Engineer: A lone tryptophan ends the chain of our target, a lipoprotein, and forms part of the site facing our 63-residue minibinder.

The target sequence is: MRTMKKNGLKVGLLGLVFFLSNCGAYNFSGADIGTAQSFQVNFFQNYADQTPGSVIVPGLGRDFTLALQDMINNLTSLSLTGSNGDLLYEGEIVGYKIVPMTATSDQRTSQNRLTMTVNVRFYNTTKEDADFEKRFSFFYDFDAAAPLPSIQAAAHEEIFERLTQDIFNASLGNW

The starting binder is: PEKEIIQVIISIIQVTALEILLEISDDGKEREIVKKMLKEYTIHLRQAIMFLKQAIYNEEHHQ

Backbone model:
Amino acid sequence: MRTMKKNGLKVGLLGLVFFLSNCGAYNFSGADIGTAQSFQVNFFQNYADQTPGSVIVPGLGRDFTLALQDMINNLTSLSLTGSNGDLLYEGEIVGYKIVPMTATSDQRTSQNRLTMTVNVRFYNTTKEDADFEKRFSFFYDFDAAAPLPSIQAAAHEEIFERLTQDIFNASLGNW
Amino acid sequence: PEKEIIQVIISIIQVTALEILLEISDDGKEREIVKKMLKEYTIHLRQAIMFLKQAIYNEEHHQ
């Protein structure tokens, strides 16, 4: 490709990128990270096994901690650090329980609801009044006849994704 | 979720255009600028996908 055609292509591609930025219904400026460059996620200890009706799930704390790290890492330019992060997420898993759900009009469909609740403390050292402590909860409904181990992987995928999205939006959303 | 789908498509086109731009760029300074833009727009694409997933879920569950 001759140099002049190559420069024309470069200008065309840049023009396309900026033109499309004006055509979108949402004008995303990215997450509200301000001057922050790093984030830290302390281990989420699982205390849910100490409540009535609780289920023992080995590795739940580790799996959720990793899911939150992945969500923040994928949705921001921040670097994950083990210490002295500009942003800090920490907290505990405080609920992991199953309750019956029988609310269909035909009464023939029986479902159970797995609900997971986490308590999150968020600190932003670069921005005043951004810190919070909040509980986040989400659920997965499944056939009452299905044993928990048979659906647990799918349930965690959906629950963790939604919980970590909600935590991201609460901490770094600029909506 | 039509609005969210359109945003994902726009973001895909932007990322693809920046990938092509990086491929044809020879100047080190130019390449660094394009790499920074590509990183930024890839993050925007991931956010757009997140919003699309939320919109699909909300429509299925009336939330």
């Amino acid at each position: 490709m001759r140099t002049m055609k190559k420069n024309g292509l470069k200008v065309g591609l840049l023009g396309l990128v900026f033109f499309l930025s004006n055509c979108g219904a949402y004008n995303f400026s990215g997450a509200d990270i301000g001057t922050a460059q790093s984030f830290q996620v302390n281990f989420f200890q699982n205390y849910a096994d100490q409540t009535p009706g609780s289920v023992i799930v080995p590795g739940l704390g580790r799996d959720f901690t990793l899911a939150l790290q992945d969500m923040i890492n994928n949705l921001t330019s921040l670097s994950l650090t083990g210490s002295n992060g500009d942003l800090l997420y920490e907290g505990e898993i405080v609920g992991y329980k199953i309750v019956p759900m029988t609310a269909t009009s035909d009464q023939r469909t029986s479902q159970n609801r797995l609900t997971m609740t986490v308590n999150v403390r968020f600190y932003n050292t670069t921005k005043e009044d951004a810190d919070f402590e909040k509980r986040f909860s989400f659920f997965y409904d499944f056939d009452a006849a299905a044993p928990l181990p048979s659906i647990q992987a799918a349930a965690h995928e959906e629950i963790f994704e939604r919980l970590t999205q909600d935590i991201f939006n609460a901490s770094l959303g600029n909506w | 979720p039509e609005k969210e789908i359109i945003q994902v498509i726009i973001s895909i086109i932007q990322v693809t255009a920046l990938e092509i731009l990086l491929e044809i760029s020879d100047d080190g300074k130019e390449r660094e600028i394009v790499k920074k833009m590509l990183k930024e727009y890839t993050i925007h694409l991931r956010q757009a996908i997140m919003f699309l997933k939320q919109a699909i879920y909300n429509e299925e569950h009336h939330q």

How do the two meet?

Analyst: Every structure and binding outcome here is computed, with predicted interfaces standing in for measurements. The binder's first helix lies along a largely hydrophobic target helix, from Lys6 to Ser21. Its second helix reaches target Phe28, the stretch around Leu75, the helix carrying Gln165, and that tryptophan, Trp175.

Engineer: The first round changes Ser25 to Thr in the binder's loop. What happens?

Analyst: Predicted binding is about the same. Either side chain only grazes target Lys10, so the added methyl group seems to have little to do. Ser25 stays.

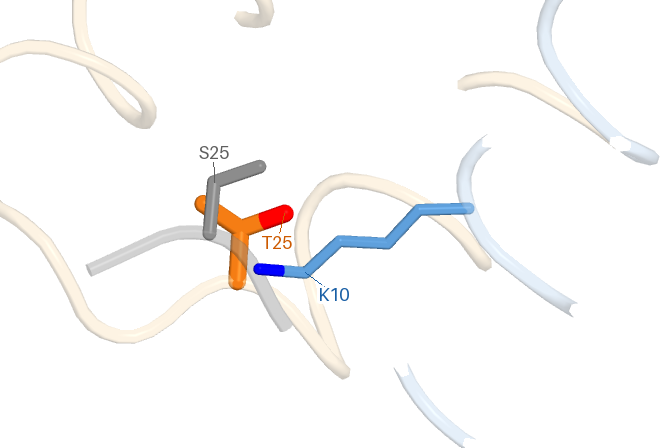
Binder Ser25 to Thr beside target Lys10, with the old side chain in gray, the new one in orange and the target in blue. In every panel, a dashed line is a polar contact in that particular model; only those that persist from model to model count as bonds in the text.

Engineer: What about Ala48 to Ile, in the second helix?

Analyst: There is no real change in predicted binding. Alanine rests against target Phe28, and isoleucine reaches Tyr26 as well. Elsewhere, hydrogen bonds both form and break, so gains and losses may cancel. The mutation is dropped.

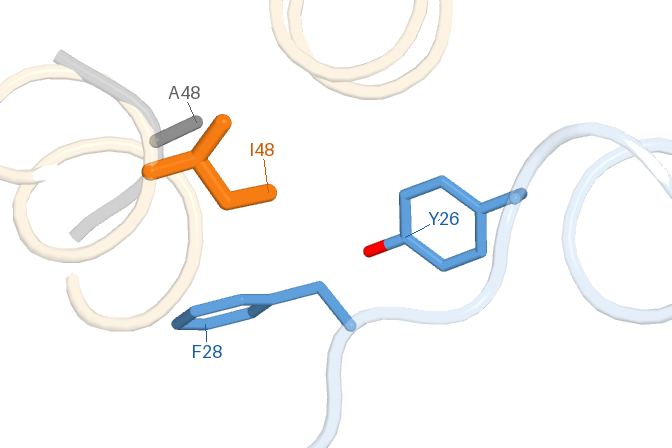
Binder Ala48 to Ile, with target Tyr26 and Phe28.

Engineer: And Lys53 to Gln, further along that helix?

Analyst: It is predicted to bind about as tightly as the starting design. A salt bridge to target Glu161 gives way to a hydrogen bond with Gln165, and Lys53 is retained.

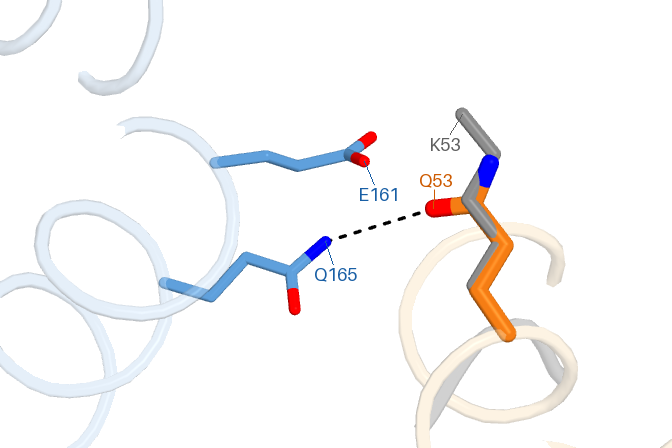
Binder Lys53 to Gln, with target Glu161 and Gln165.

Engineer: How does Lys53 to Asn compare?

Analyst: Again the prediction is level, and lysine stays. The shorter asparagine loses the bridge to target Glu161 and finds no lasting partner, which suggests that the bridge contributes little.

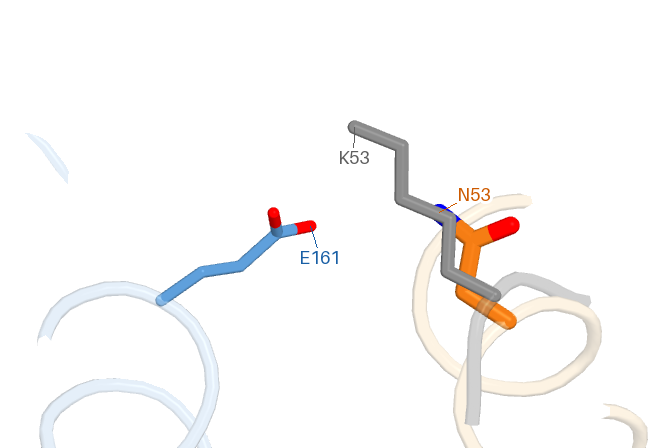
Binder Lys53 to Asn, with target Glu161.

Engineer: What comes of Tyr57 to Phe, late in the second helix?

Analyst: Expected binding holds steady. Both rings lie against target Phe138, and phenylalanine also meets Arg162. The hydroxyl appears dispensable, but the starting sequence remains the best design so far.

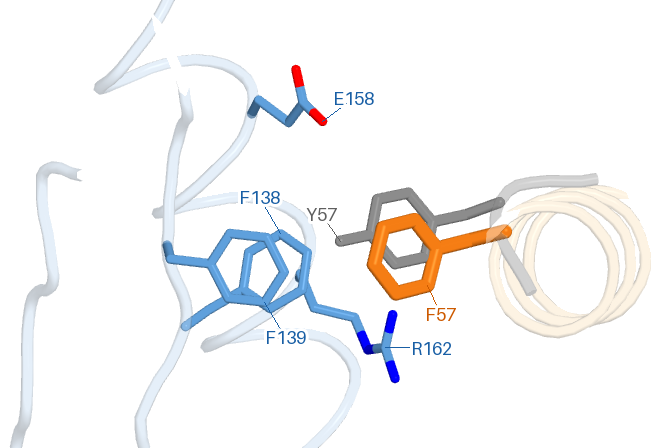
Binder Tyr57 to Phe, with target Phe138, Phe139, Glu158 and Arg162.

Engineer: This round pairs His44 to Arg with Gln47 to Ile, both in the second helix. How does it fare?

Analyst: The pair is predicted to bind more tightly and becomes the best design so far. Histidine only skims the target loop from Phe28 to Gly30, whereas arginine lies against Phe28 and Ser29 and hydrogen-bonds to the Phe28 backbone. Ile47 gives up glutamine's hydrogen bond to the backbone of target Leu75, but nestles among Gly30, Leu75, Phe168 and Trp175. A nonpolar side chain plausibly suits that greasy pocket, though neither mutation can be credited alone.

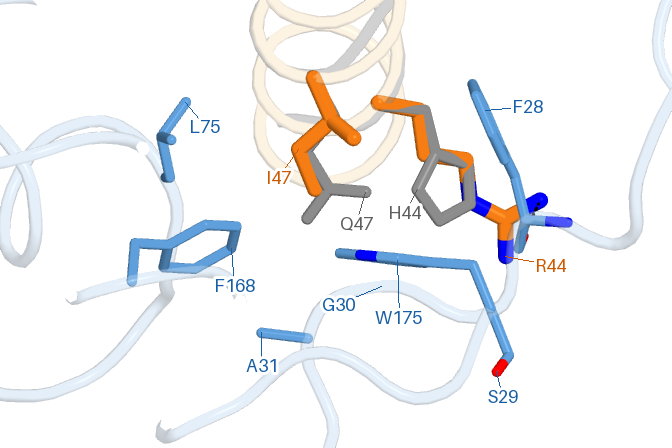
Binder His44 to Arg and Gln47 to Ile, with target Phe28, Ser29, Leu75, Phe168 and Trp175.

Engineer: Suppose those positions change again, Arg44 to Lys and Ile47 to Gln?

Analyst: That variant is predicted to bind more weakly, so Arg44 and Ile47 remain. Lysine still touches target Phe28 but loses the backbone hydrogen bond and the contact with Ser29. Glutamine recovers its bond to Leu75 while losing Phe168 and Trp175. This fits a pocket that prefers hydrophobic packing, but the two effects are still entangled.

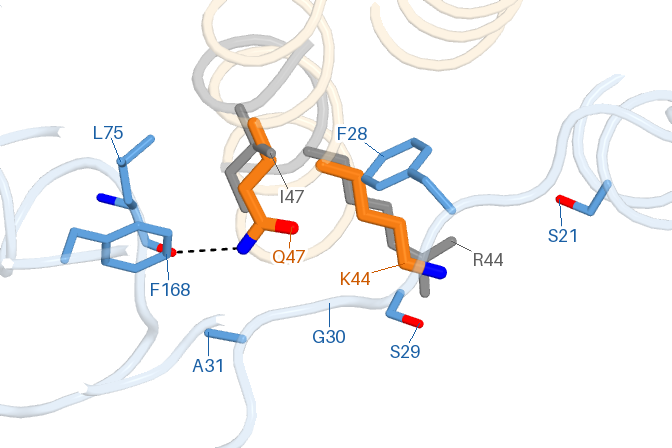
Binder Arg44 to Lys and Ile47 to Gln, with target Phe28, Ser29, Gly30, Leu75 and Phe168.

Engineer: What does Phe51 to Leu do, one helical turn along?

Analyst: Tighter binding is predicted, and Leu51 is carried forward. The phenylalanine touches target Tyr26, Phe28 and Trp175, while leucine keeps only Trp175, and binder Arg44 loses its bond to the Phe28 backbone. However, binder Gln54 gains hydrogen bonds to target Asp166 and Asn169. The smaller side chain may let the binder settle better against that target helix.

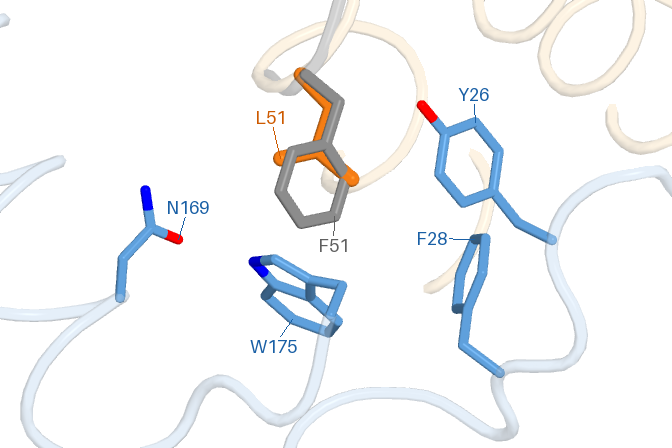
Binder Phe51 to Leu, with target Tyr26, Phe28, Asn169 and Trp175.

Engineer: Over in the first helix, what about Ile10 to Val together with Leu18 to Val?

Analyst: Together they are predicted to bind much like the best design so far, and neither is kept. Val10 holds on to target Leu20 and adds Tyr26, while Val18 nearly loses the contact leucine makes with Val17. This face seems to tolerate some trimming.

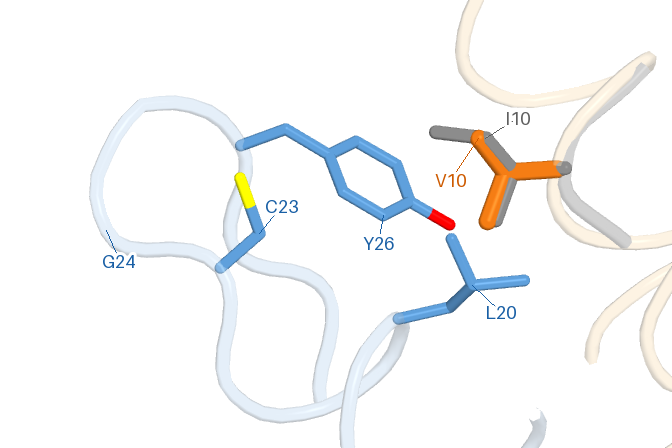
Binder Ile10 to Val, with target Leu20, Cys23, Gly24 and Tyr26.

Engineer: And Asp26 to Leu, in the binder's loop?

Analyst: Computed binding hardly moves. The salt bridge to target Lys6 is replaced by packing against Lys10, while binder Glu30 stops packing there. It looks like an even trade, and Asp26 stays.

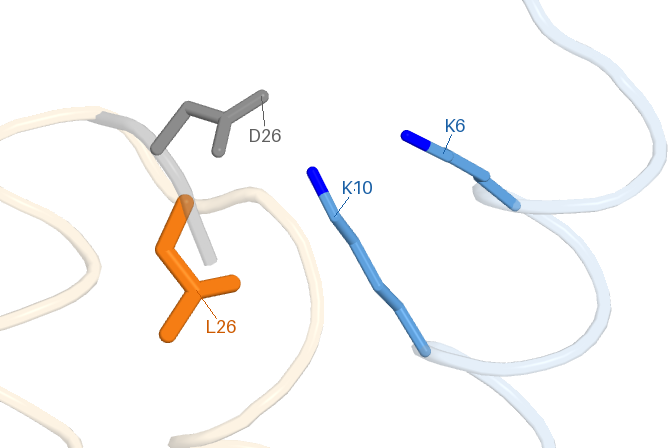
Binder Asp26 to Leu, with target Lys6 and Lys10.

Engineer: What follows from Met50 to Tyr, in the second helix?

Analyst: The design is predicted to bind far more weakly, so Met50 stays. Methionine fits against target Gln165 and Phe168. Tyrosine keeps those, reaches Leu75 and Trp175, and hydrogen-bonds to Asn169 and the Gln165 backbone. Yet binder Ile47 loses target Phe168, Arg44 loses Ser29, and Lys53 loses its salt bridge. The rigid ring may crowd out its neighbours, although the contacts alone do not explain so large a drop.

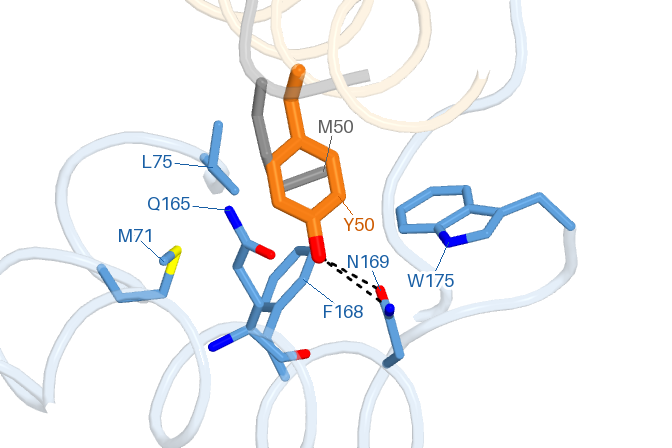
Binder Met50 to Tyr, with target Leu75, Gln165, Phe168, Asn169 and Trp175.

Engineer: How about Ile43 to Leu, earlier in the same helix?

Analyst: With leucine, the binder is predicted to bind more tightly, making this the best design so far. Both isomers sit against target Leu75, Thr76 and Ser77. Elsewhere, binder Arg44 regains its hydrogen bond to the target Phe28 backbone, and binder Asn58 gains one to Arg162. Moving the side chain's branch point may seat the helix more comfortably.

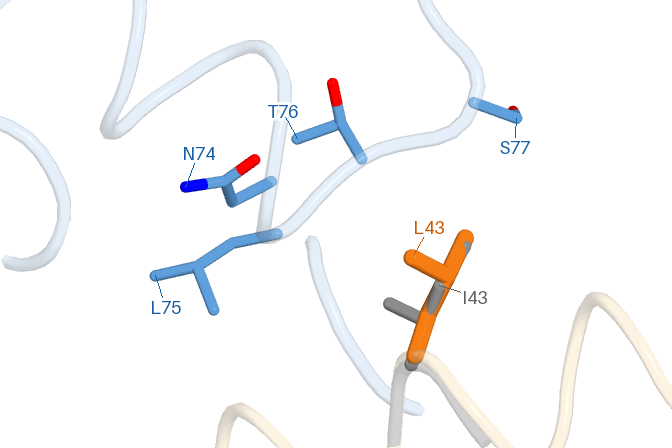
Binder Ile43 to Leu, with target Asn74, Leu75, Thr76 and Ser77.

Engineer: This round combines Leu51 to Phe with Gln54 to Met. What is the result?

Analyst: The prediction is weaker binding, and both are discarded. Phe51 adds target Phe28 to its Trp175 contact. Met54 lies against target Arg162 and Gln165 but cannot replace glutamine's hydrogen bonds to Gln165, Asp166 and Asn169. That loss may matter, but phenylalanine already trails leucine when compared alone, so methionine's share is uncertain.

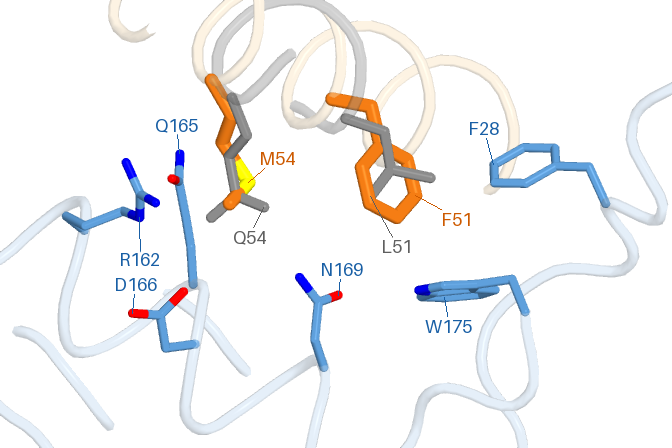
Binder Leu51 to Phe and Gln54 to Met, with target Phe28, Arg162, Gln165, Asp166, Asn169 and Trp175.

Engineer: What about Ile9 to Thr, in the first helix?

Analyst: Predicted affinity is essentially unchanged, probably because neither side chain keeps any contact with the target. Ile9 remains.

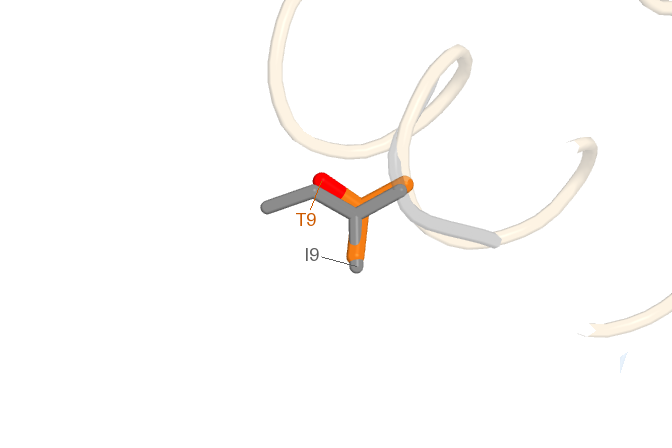
Binder Ile9 to Thr, with no target residue near enough to be shown.

Engineer: And Gln14 to His, in the same helix?

Analyst: It is expected to bind about equally well. Both residues touch target Val17 and Leu20. Glutamine hydrogen-bonds to Ser21 and the Val17 backbone, whereas histidine bonds to the Ser21 backbone, perhaps an adequate substitute. Binder Met37 and Tyr41 lose packing at no evident net cost. Gln14 is kept.

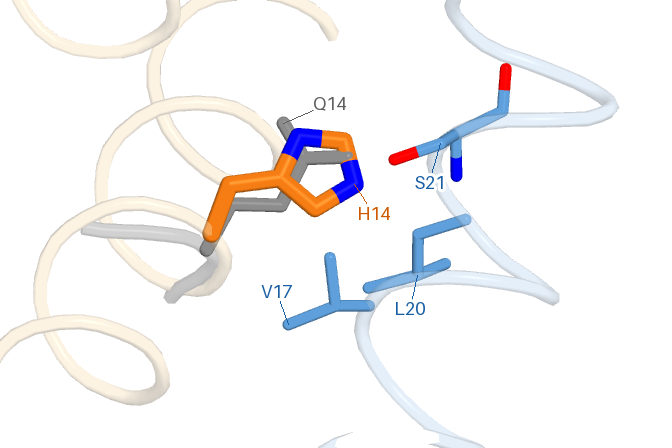
Binder Gln14 to His, with target Val17, Leu20 and Ser21.

Engineer: What happens with Asn58 to Asp, in the second helix?

Analyst: Modelled binding stays about where it is, so Asn58 remains. Its hydrogen bond to target Arg162 becomes a salt bridge, but the cost of pulling water away from a charged group may offset the added attraction.

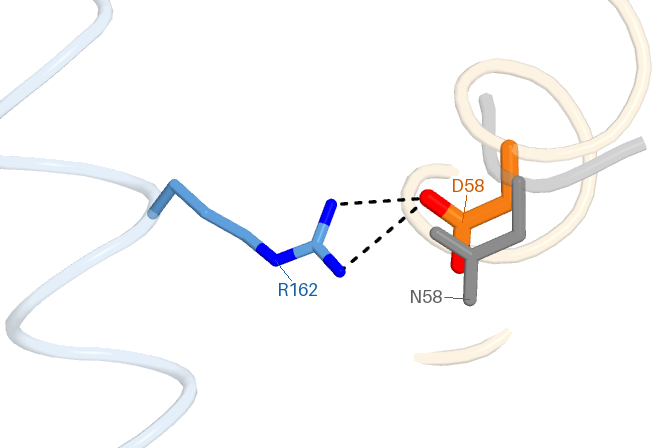
Binder Asn58 to Asp, with target Arg162.

Engineer: Which design is best overall?

Analyst: The one carrying Ile43 to Leu, His44 to Arg, Gln47 to Ile and Phe51 to Leu. It is predicted to bind far more tightly than the starting binder, and its interface is modelled with confidence.

Its sequence is: PEKEIIQVIISIIQVTALEILLEISDDGKEREIVKKMLKEYTLRLRIAIMLLKQAIYNEEHHQ

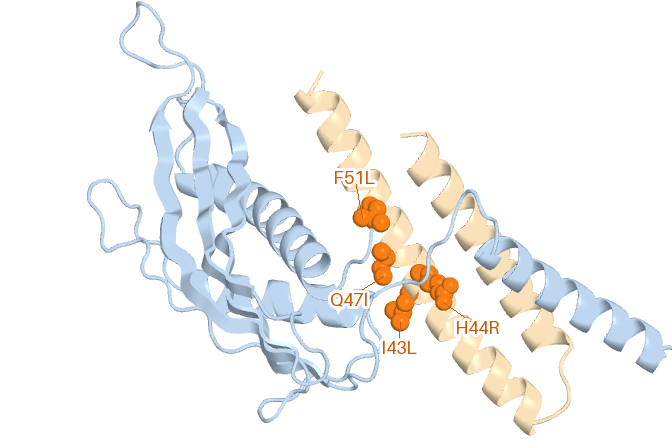
The whole final complex, with the target in pale blue, the binder in pale orange and its changed side chains, Leu43, Arg44, Ile47 and Leu51, as orange spheres.

Engineer: So what does this target want from a binder?

Analyst: The predictions favor a well-fitted, mostly aliphatic face on the second helix. That means binder Leu43 against target Leu75 to Ser77, flexible Met50 against Gln165 and Phe168, and Leu51 against Trp175. They also favor, as a pair, binder Ile47 in the pocket of Leu75, Phe168 and Trp175, and Arg44 reaching the Phe28 backbone. Beside this core, binder Gln54 offers an amide to target Gln165, Asp166 and Asn169, though its worth is not tested alone.

The first helix covers the target's hydrophobic helix with residues such as binder Ile10, Ile13 and Leu21. The mutations tried in that helix, in the loop, and at binder positions 48, 53, 57 and 58 make little predicted difference, even when salt bridges come or go.

What the predictions disfavor is aromatic bulk in the core, above all tyrosine at binder position 50, and also phenylalanine at 51. Each touches more of the target than the smaller alternative, yet is predicted to bind more weakly, so a side chain is best judged along with its effect on its neighbours.